How does an antibody grip a helical surface where a few nonpolar side chains lie scattered among charged and polar ones? It has to cover the greasy patches while giving any polar group it buries a partner to replace water. That is the problem posed by this site on small ribosomal subunit protein bS20 from Thermodesulfobacteriota.

Target sequence: MAYHKSALKRARQSKERRMRNMSSKSMAKTAVKAVVAAVEENKAPEAGEALKKAVSVLQKIAGKKVIHRKKASRKISRLTRRVNKLDSAKAAPAA

Starting antibody Fv: VH: QVQLVQSGAEVKKPGSSVKVSCKASGGIFSLYTISWVRQAPGQGLEWMGGILPIKRTINYAQKFQGRVTITADESTSTAYMELSSLRSEDTAVYYCARGNSMIVRTELEYWGRGTLVTVSS VL: DIQMTQSPSTLSASVGDRVTITCRASEGISNYLAWYQQKPGKAPKLLIYKASTLQSGVPSRFSGSRSGTEFTLTISSLQPDDFATYYCQQYSSTPLTFGGGTKVEIK

All structures and changes in binding described here are computed predictions, not measurements. Binder residues carry H: or L: for the heavy or light chain, and target residues have no prefix. Numbering is sequential along each chain.

At the start, CDR-H3 reaches from the helix bearing G48 and V55 across to D87. CDR-H1 lies by K52 and V55, CDR-H2 by T80 and N84, and the light chain by P45 and E46. Each mutant is made from, and compared with, the best design so far, called the baseline.

## H:M102→D and L:Y32→L

Say we engineer H:M102→D and L:Y32→L into the binder. Gain, loss, or no real change in predicted binding? A loss.

In the baseline, H:M102 of CDR-H3 rests against L51, K52 and V55, while L:Y32 of CDR-L1 covers P45 and E46 and hydrogen-bonds to E46. The mutant cannot be placed reliably on the target. Aspartate brings charge to a largely nonpolar patch and leucine lacks tyrosine's hydroxyl, so either mutation could be responsible.

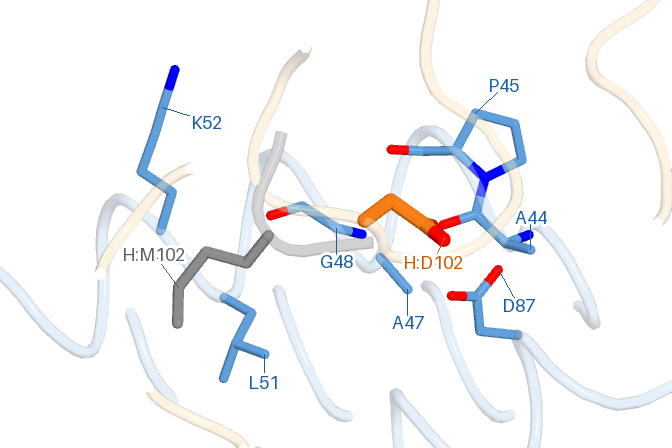
H:M102→D is overlaid on the baseline pose near G48, L51 and K52, with the old side chain gray, the new one orange and target residues blue. Each close-up shows one of several predicted models, with close polar atoms joined by dashes; the text goes by what most predictions agree on, which may be fewer bonds.

## L:Y32→I

Where does the L:Y32→I mutant land relative to the baseline? It is predicted to fall below it.

Isoleucine offers neither the flat ring that lies on P45 and E46 nor the hydroxyl that bonds to E46. Losing these is a plausible cause, though no dependable structure of the new complex emerges.

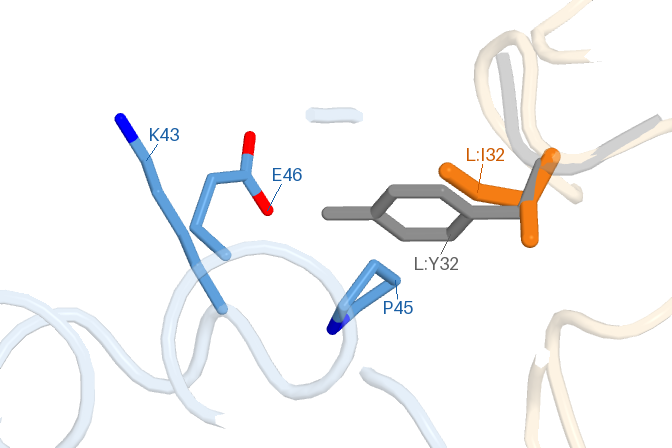
L:Y32→I is shown with K43, P45 and E46.

## H:S101→R and L:S30→G

Would H:S101→R with L:S30→G be predicted to mature affinity? No, the pair is expected to erode it.

H:S101 in CDR-H3 hydrogen-bonds to the backbone of G48 and E49, whereas L:S30 in CDR-L1 has no consistent partner. The mutant's binding position is uncertain. Arginine may be too bulky so near the helix, but glycine could also loosen CDR-L1.

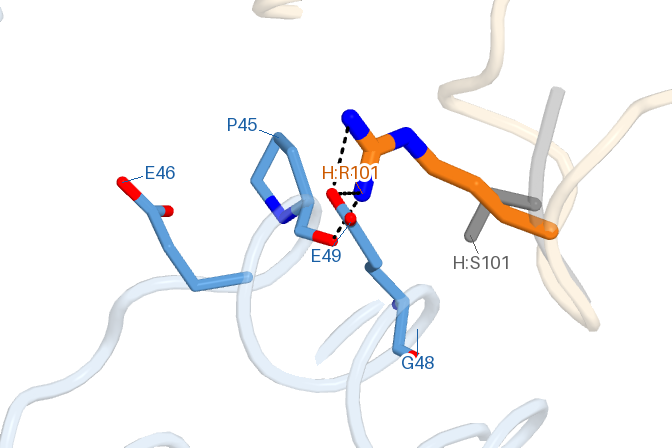
H:S101→R is shown with P45, E46, G48 and E49.

## H:K55→R and L:Y32→R

Say we introduce H:K55→R and L:Y32→R. Does predicted binding rise, fall or hold? It falls.

H:K55 in CDR-H2 hydrogen-bonds to S77 and leans on T80, and L:Y32 holds P45 and E46. The new contacts cannot be read with confidence. Arginine might seem a natural partner for E46, but any attraction is apparently not enough in this pair.

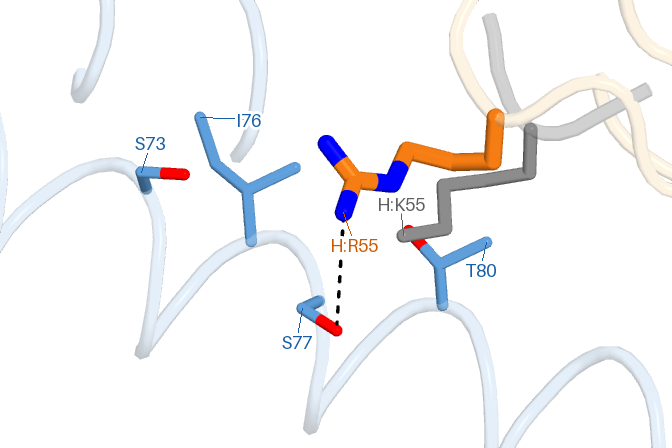
H:K55→R is shown with S73, I76, S77 and T80.

## H:S101→H

Where does H:S101→H land against the baseline? Below it, by prediction.

Serine's short side chain reaches the backbone of G48 and E49, which suggests little room for an imidazole ring. Crowding remains an inference, because the mutant settles into no trustworthy arrangement.

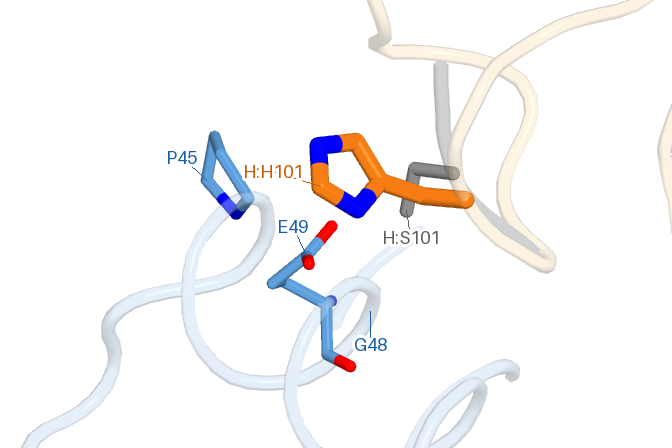
H:S101→H is shown with P45, G48 and E49.

## H:S101→T

Would the more conservative H:S101→T be expected to mature affinity? No, predicted affinity declines.

Threonine retains a hydroxyl that could bond to the backbone of G48 and E49, yet this complex is also poorly defined. Even one added methyl group may be too much here.

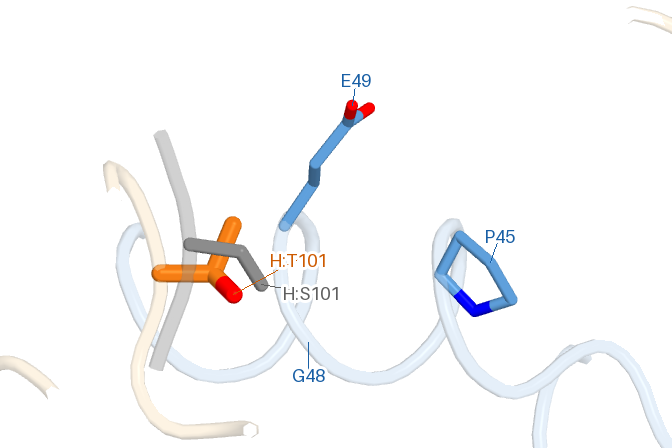
H:S101→T appears beside P45, G48 and E49.

## H:K55→R alone

Say we make only H:K55→R. Gain, loss, or no real change in modelled binding? No real change.

Arginine keeps the contact with T80 and gives up the hydrogen bond to S77, which therefore seems dispensable. The result also points to L:Y32→R as the likelier cause of the earlier double mutant's decline.

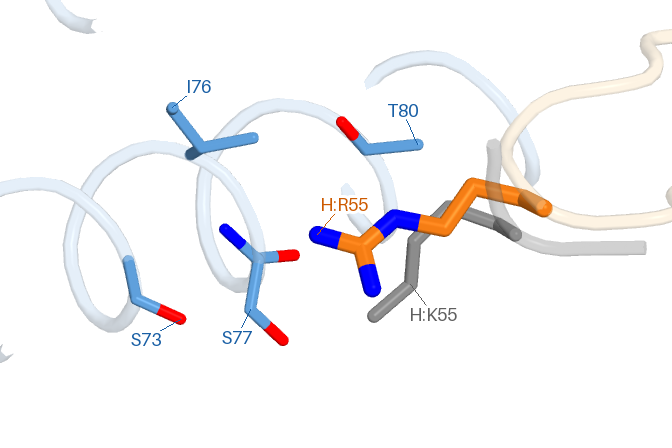
H:K55→R appears beside S73, I76, S77 and T80.

## L:S92→L

Where is the L:S92→L mutant predicted to land relative to the baseline? On par.

This CDR-L3 serine has no lasting contact with the target. Leucine reaches A94, and L:R66 gains a hydrogen bond to the backbone of A95. Both partners lie at the target's C-terminal end, which may be too mobile to reward contact. The starting design remains the baseline.

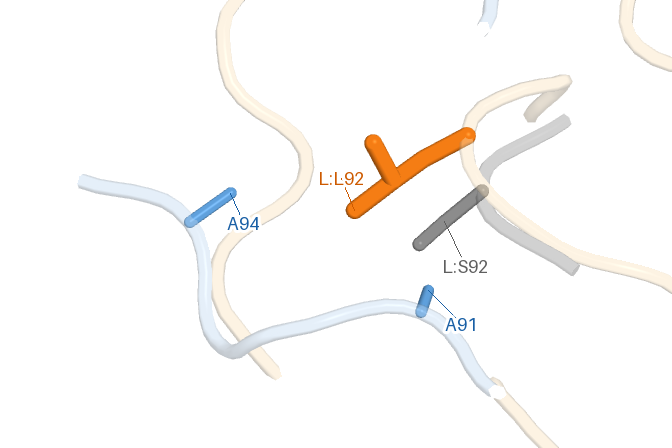
L:S92→L is shown with A91 and A94.

## H:L31→Y and H:S101→G

Would H:L31→Y with H:S101→G be predicted to mature affinity? Yes, computed affinity rises, and both mutations enter the baseline.

In CDR-H1, tyrosine preserves leucine's contact with V55 and extends to Q59, touching it and forming a hydrogen bond. Glycine gives up serine's hydrogen bonds and only grazes G48 and K52, but neighbouring H:M102 gains a backbone-to-backbone hydrogen bond with G48. Elsewhere, H:R105 loses its salt bridge to D87.

Tyrosine plausibly suits a nonpolar patch with a polar rim, and glycine may let CDR-H3 settle closer to the helix. Since they arrive together, neither can take the credit alone.

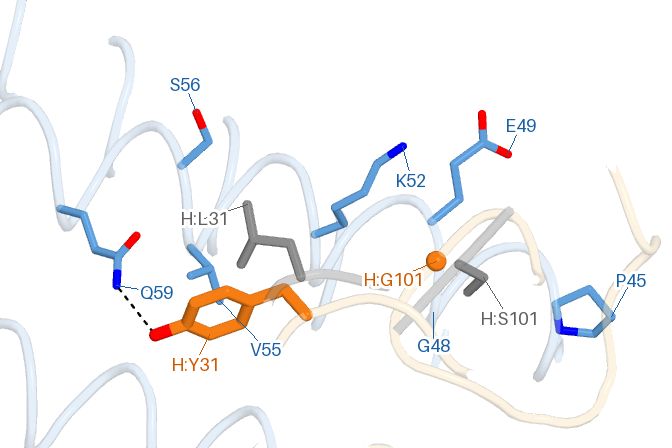
H:L31→Y and H:S101→G are shown with G48, E49, K52, V55 and Q59.

## H:V104→I

Say we engineer H:V104→I into CDR-H3. Gain, loss, or no real change in predicted binding? A gain, and the mutation is kept.

Both residues bond to D87 through their own backbone. Nearby, H:I103 regains a contact with P45 seen in the starting design, while H:N100 loses a hydrogen bond to K52. The larger side chain may adjust how the loop sits, but its own contacts do not explain the result.

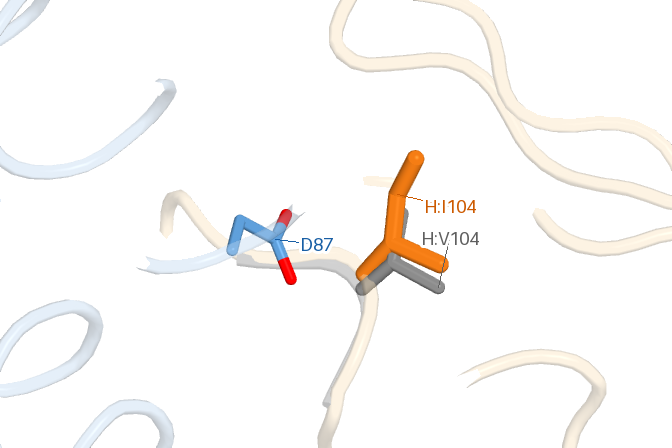
H:V104→I is shown with D87.

## L:Y32→M

Where does L:Y32→M land relative to the baseline? It is predicted to fall far below it.

Methionine is flexible and nonpolar, but it cannot reproduce tyrosine's ring against P45 or its hydrogen bond to E46. No reliable binding mode is found. Every replacement tried here, alone or paired, fares worse, suggesting that the ring, the hydroxyl or both matter.

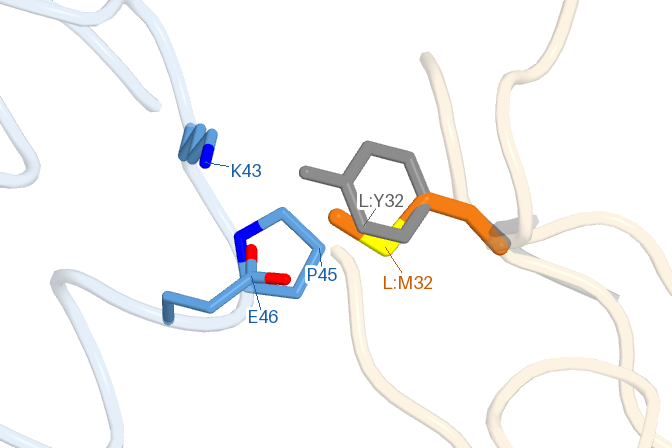
L:Y32→M is overlaid on the baseline pose near K43, P45 and E46.

## H:T57→Q

Would H:T57→Q be expected to mature affinity? No, predicted affinity stays flat, and threonine remains.

This CDR-H2 threonine already hydrogen-bonds to N84. Glutamine does too, while also resting against N84 and bonding to its backbone and to S88. The added bonds may only repay the cost of shedding water and fixing a longer side chain in place.

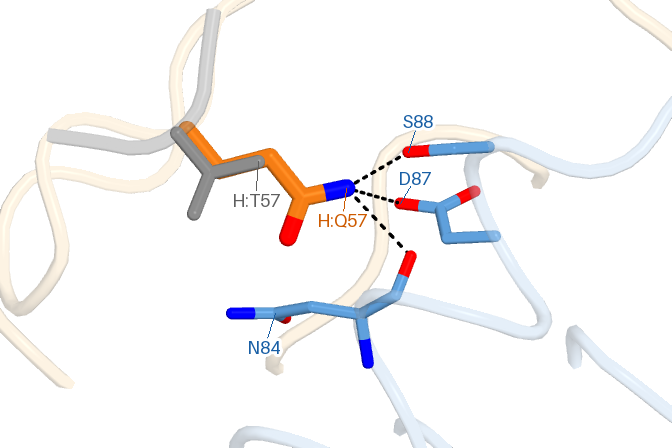
H:T57→Q is shown with N84, D87 and S88.

## L:S92→L revisited

Say we put L:S92→L into the present baseline. Does computed binding rise, fall or hold? It holds, so serine stays.

Where serine has no stable partner, leucine now lies against both A91 and A94, and L:R66 again bonds to the backbone of A95. In both backgrounds, extra contact with the target's tail brings no clear benefit.

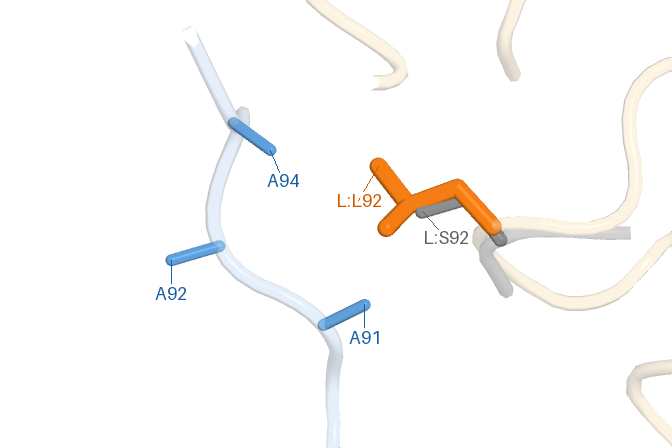
L:S92→L is shown with A91, A92 and A94.

## H:I103→V

Where does H:I103→V land against the baseline? It is predicted to come out above it, and is carried forward.

Valine keeps this CDR-H3 position against A44, G48 and D87 but no longer reaches P45. H:Y32 also loses a hydrogen bond to K52. A smaller branched side chain may fit more comfortably between the helices, although the contacts alone do not account for the improvement.

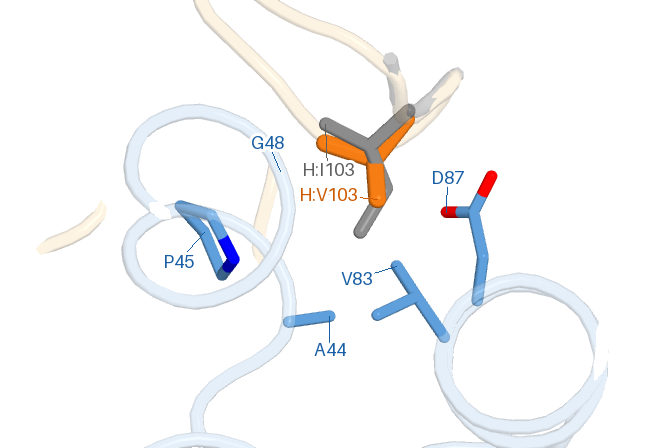
H:I103→V is shown with A44, P45, G48, V83 and D87.

## H:I54→L

Would H:I54→L be predicted to mature affinity? Yes, modelled affinity improves, and leucine joins the baseline.

Isoleucine at this CDR-H2 position only brushes T80, and leucine makes similarly light contact with I76 and T80. Moving the branch point may ease the fit or the loop's shape, but such faint contacts leave the cause open.

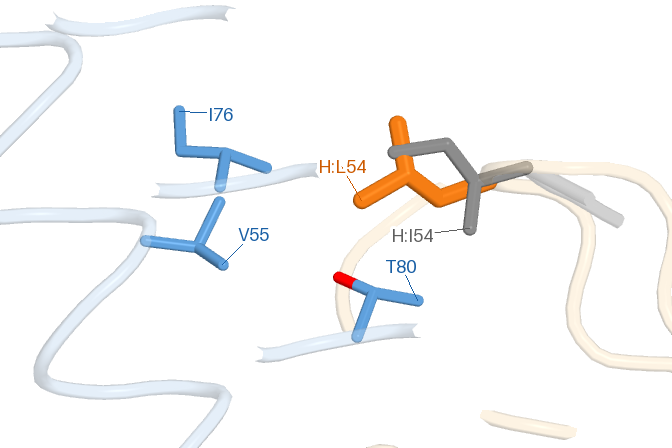
H:I54→L is shown with V55, I76 and T80.

## H:K55→R revisited

Say we engineer H:K55→R beside the new H:L54. Gain, loss, or no real change in predicted binding? A loss, so lysine stays.

Both side chains lie against S77 and T80, and arginine adds a hydrogen bond to the backbone of S73. Elsewhere, H:Y32 bonds to K52 and H:I104 presses on D87, but H:R105 loses its hydrogen bond to the backbone of A89. A mutation that is neutral in the starting design thus hurts here, perhaps because this altered interface must shift unfavorably to accommodate it.

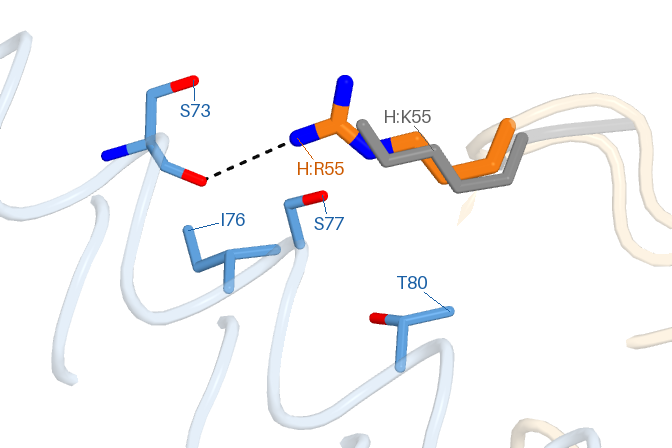
H:K55→R is drawn with S73, I76, S77 and T80.

## The resulting design

The best design overall carries H:L31→Y, H:I54→L, H:S101→G, H:I103→V and H:V104→I, with the light chain unchanged. It is predicted to bind far better than the start, and its interface is modelled with confidence.

Final sequence: VH: QVQLVQSGAEVKKPGSSVKVSCKASGGIFSYYTISWVRQAPGQGLEWMGGILPLKRTINYAQKFQGRVTITADESTSTAYMELSSLRSEDTAVYYCARGNGMVIRTELEYWGRGTLVTVSS VL: DIQMTQSPSTLSASVGDRVTITCRASEGISNYLAWYQQKPGKAPKLLIYKASTLQSGVPSRFSGSRSGTEFTLTISSLQPDDFATYYCQQYSSTPLTFGGGTKVEIK

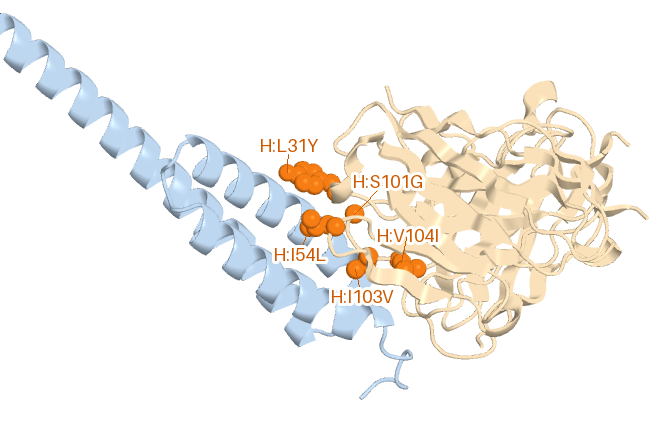
The whole final complex has the target in pale blue, the binder in pale orange and side chains that differ from the start as orange spheres.

The predictions favor a closely fitted CDR-H3 at the centre of this site. H:M102 lays a nonpolar side chain on L51, K52 and V55, and a compact H:V103 meets A44, G48 and D87. The loop's backbone bonds to G48 and D87, while H:R105 reaches the backbone of L86 and A89. Isoleucine is preferred to valine at H:104, and H:101 appears to need a very small residue.

Around this centre, the predictions favor tyrosines that combine packing with a hydrogen bond. L:Y32 serves P45 and E46, and H:Y31 serves V55 and Q59, though the latter is tested only alongside H:G101. H:Y32 and L:Y91 add contacts with K52 and P45 but are never varied. In CDR-H2, leucine is preferred at H:54, lysine at H:55 suits S77 and T80, and threonine at H:57 suffices for N84.

On this evidence, avoid replacing L:Y32, enlarging H:101 or putting arginine at H:55, and treat charge at H:102 as suspect. Extra bonds near N84 and contacts with the target's tail bring no clear predicted gain.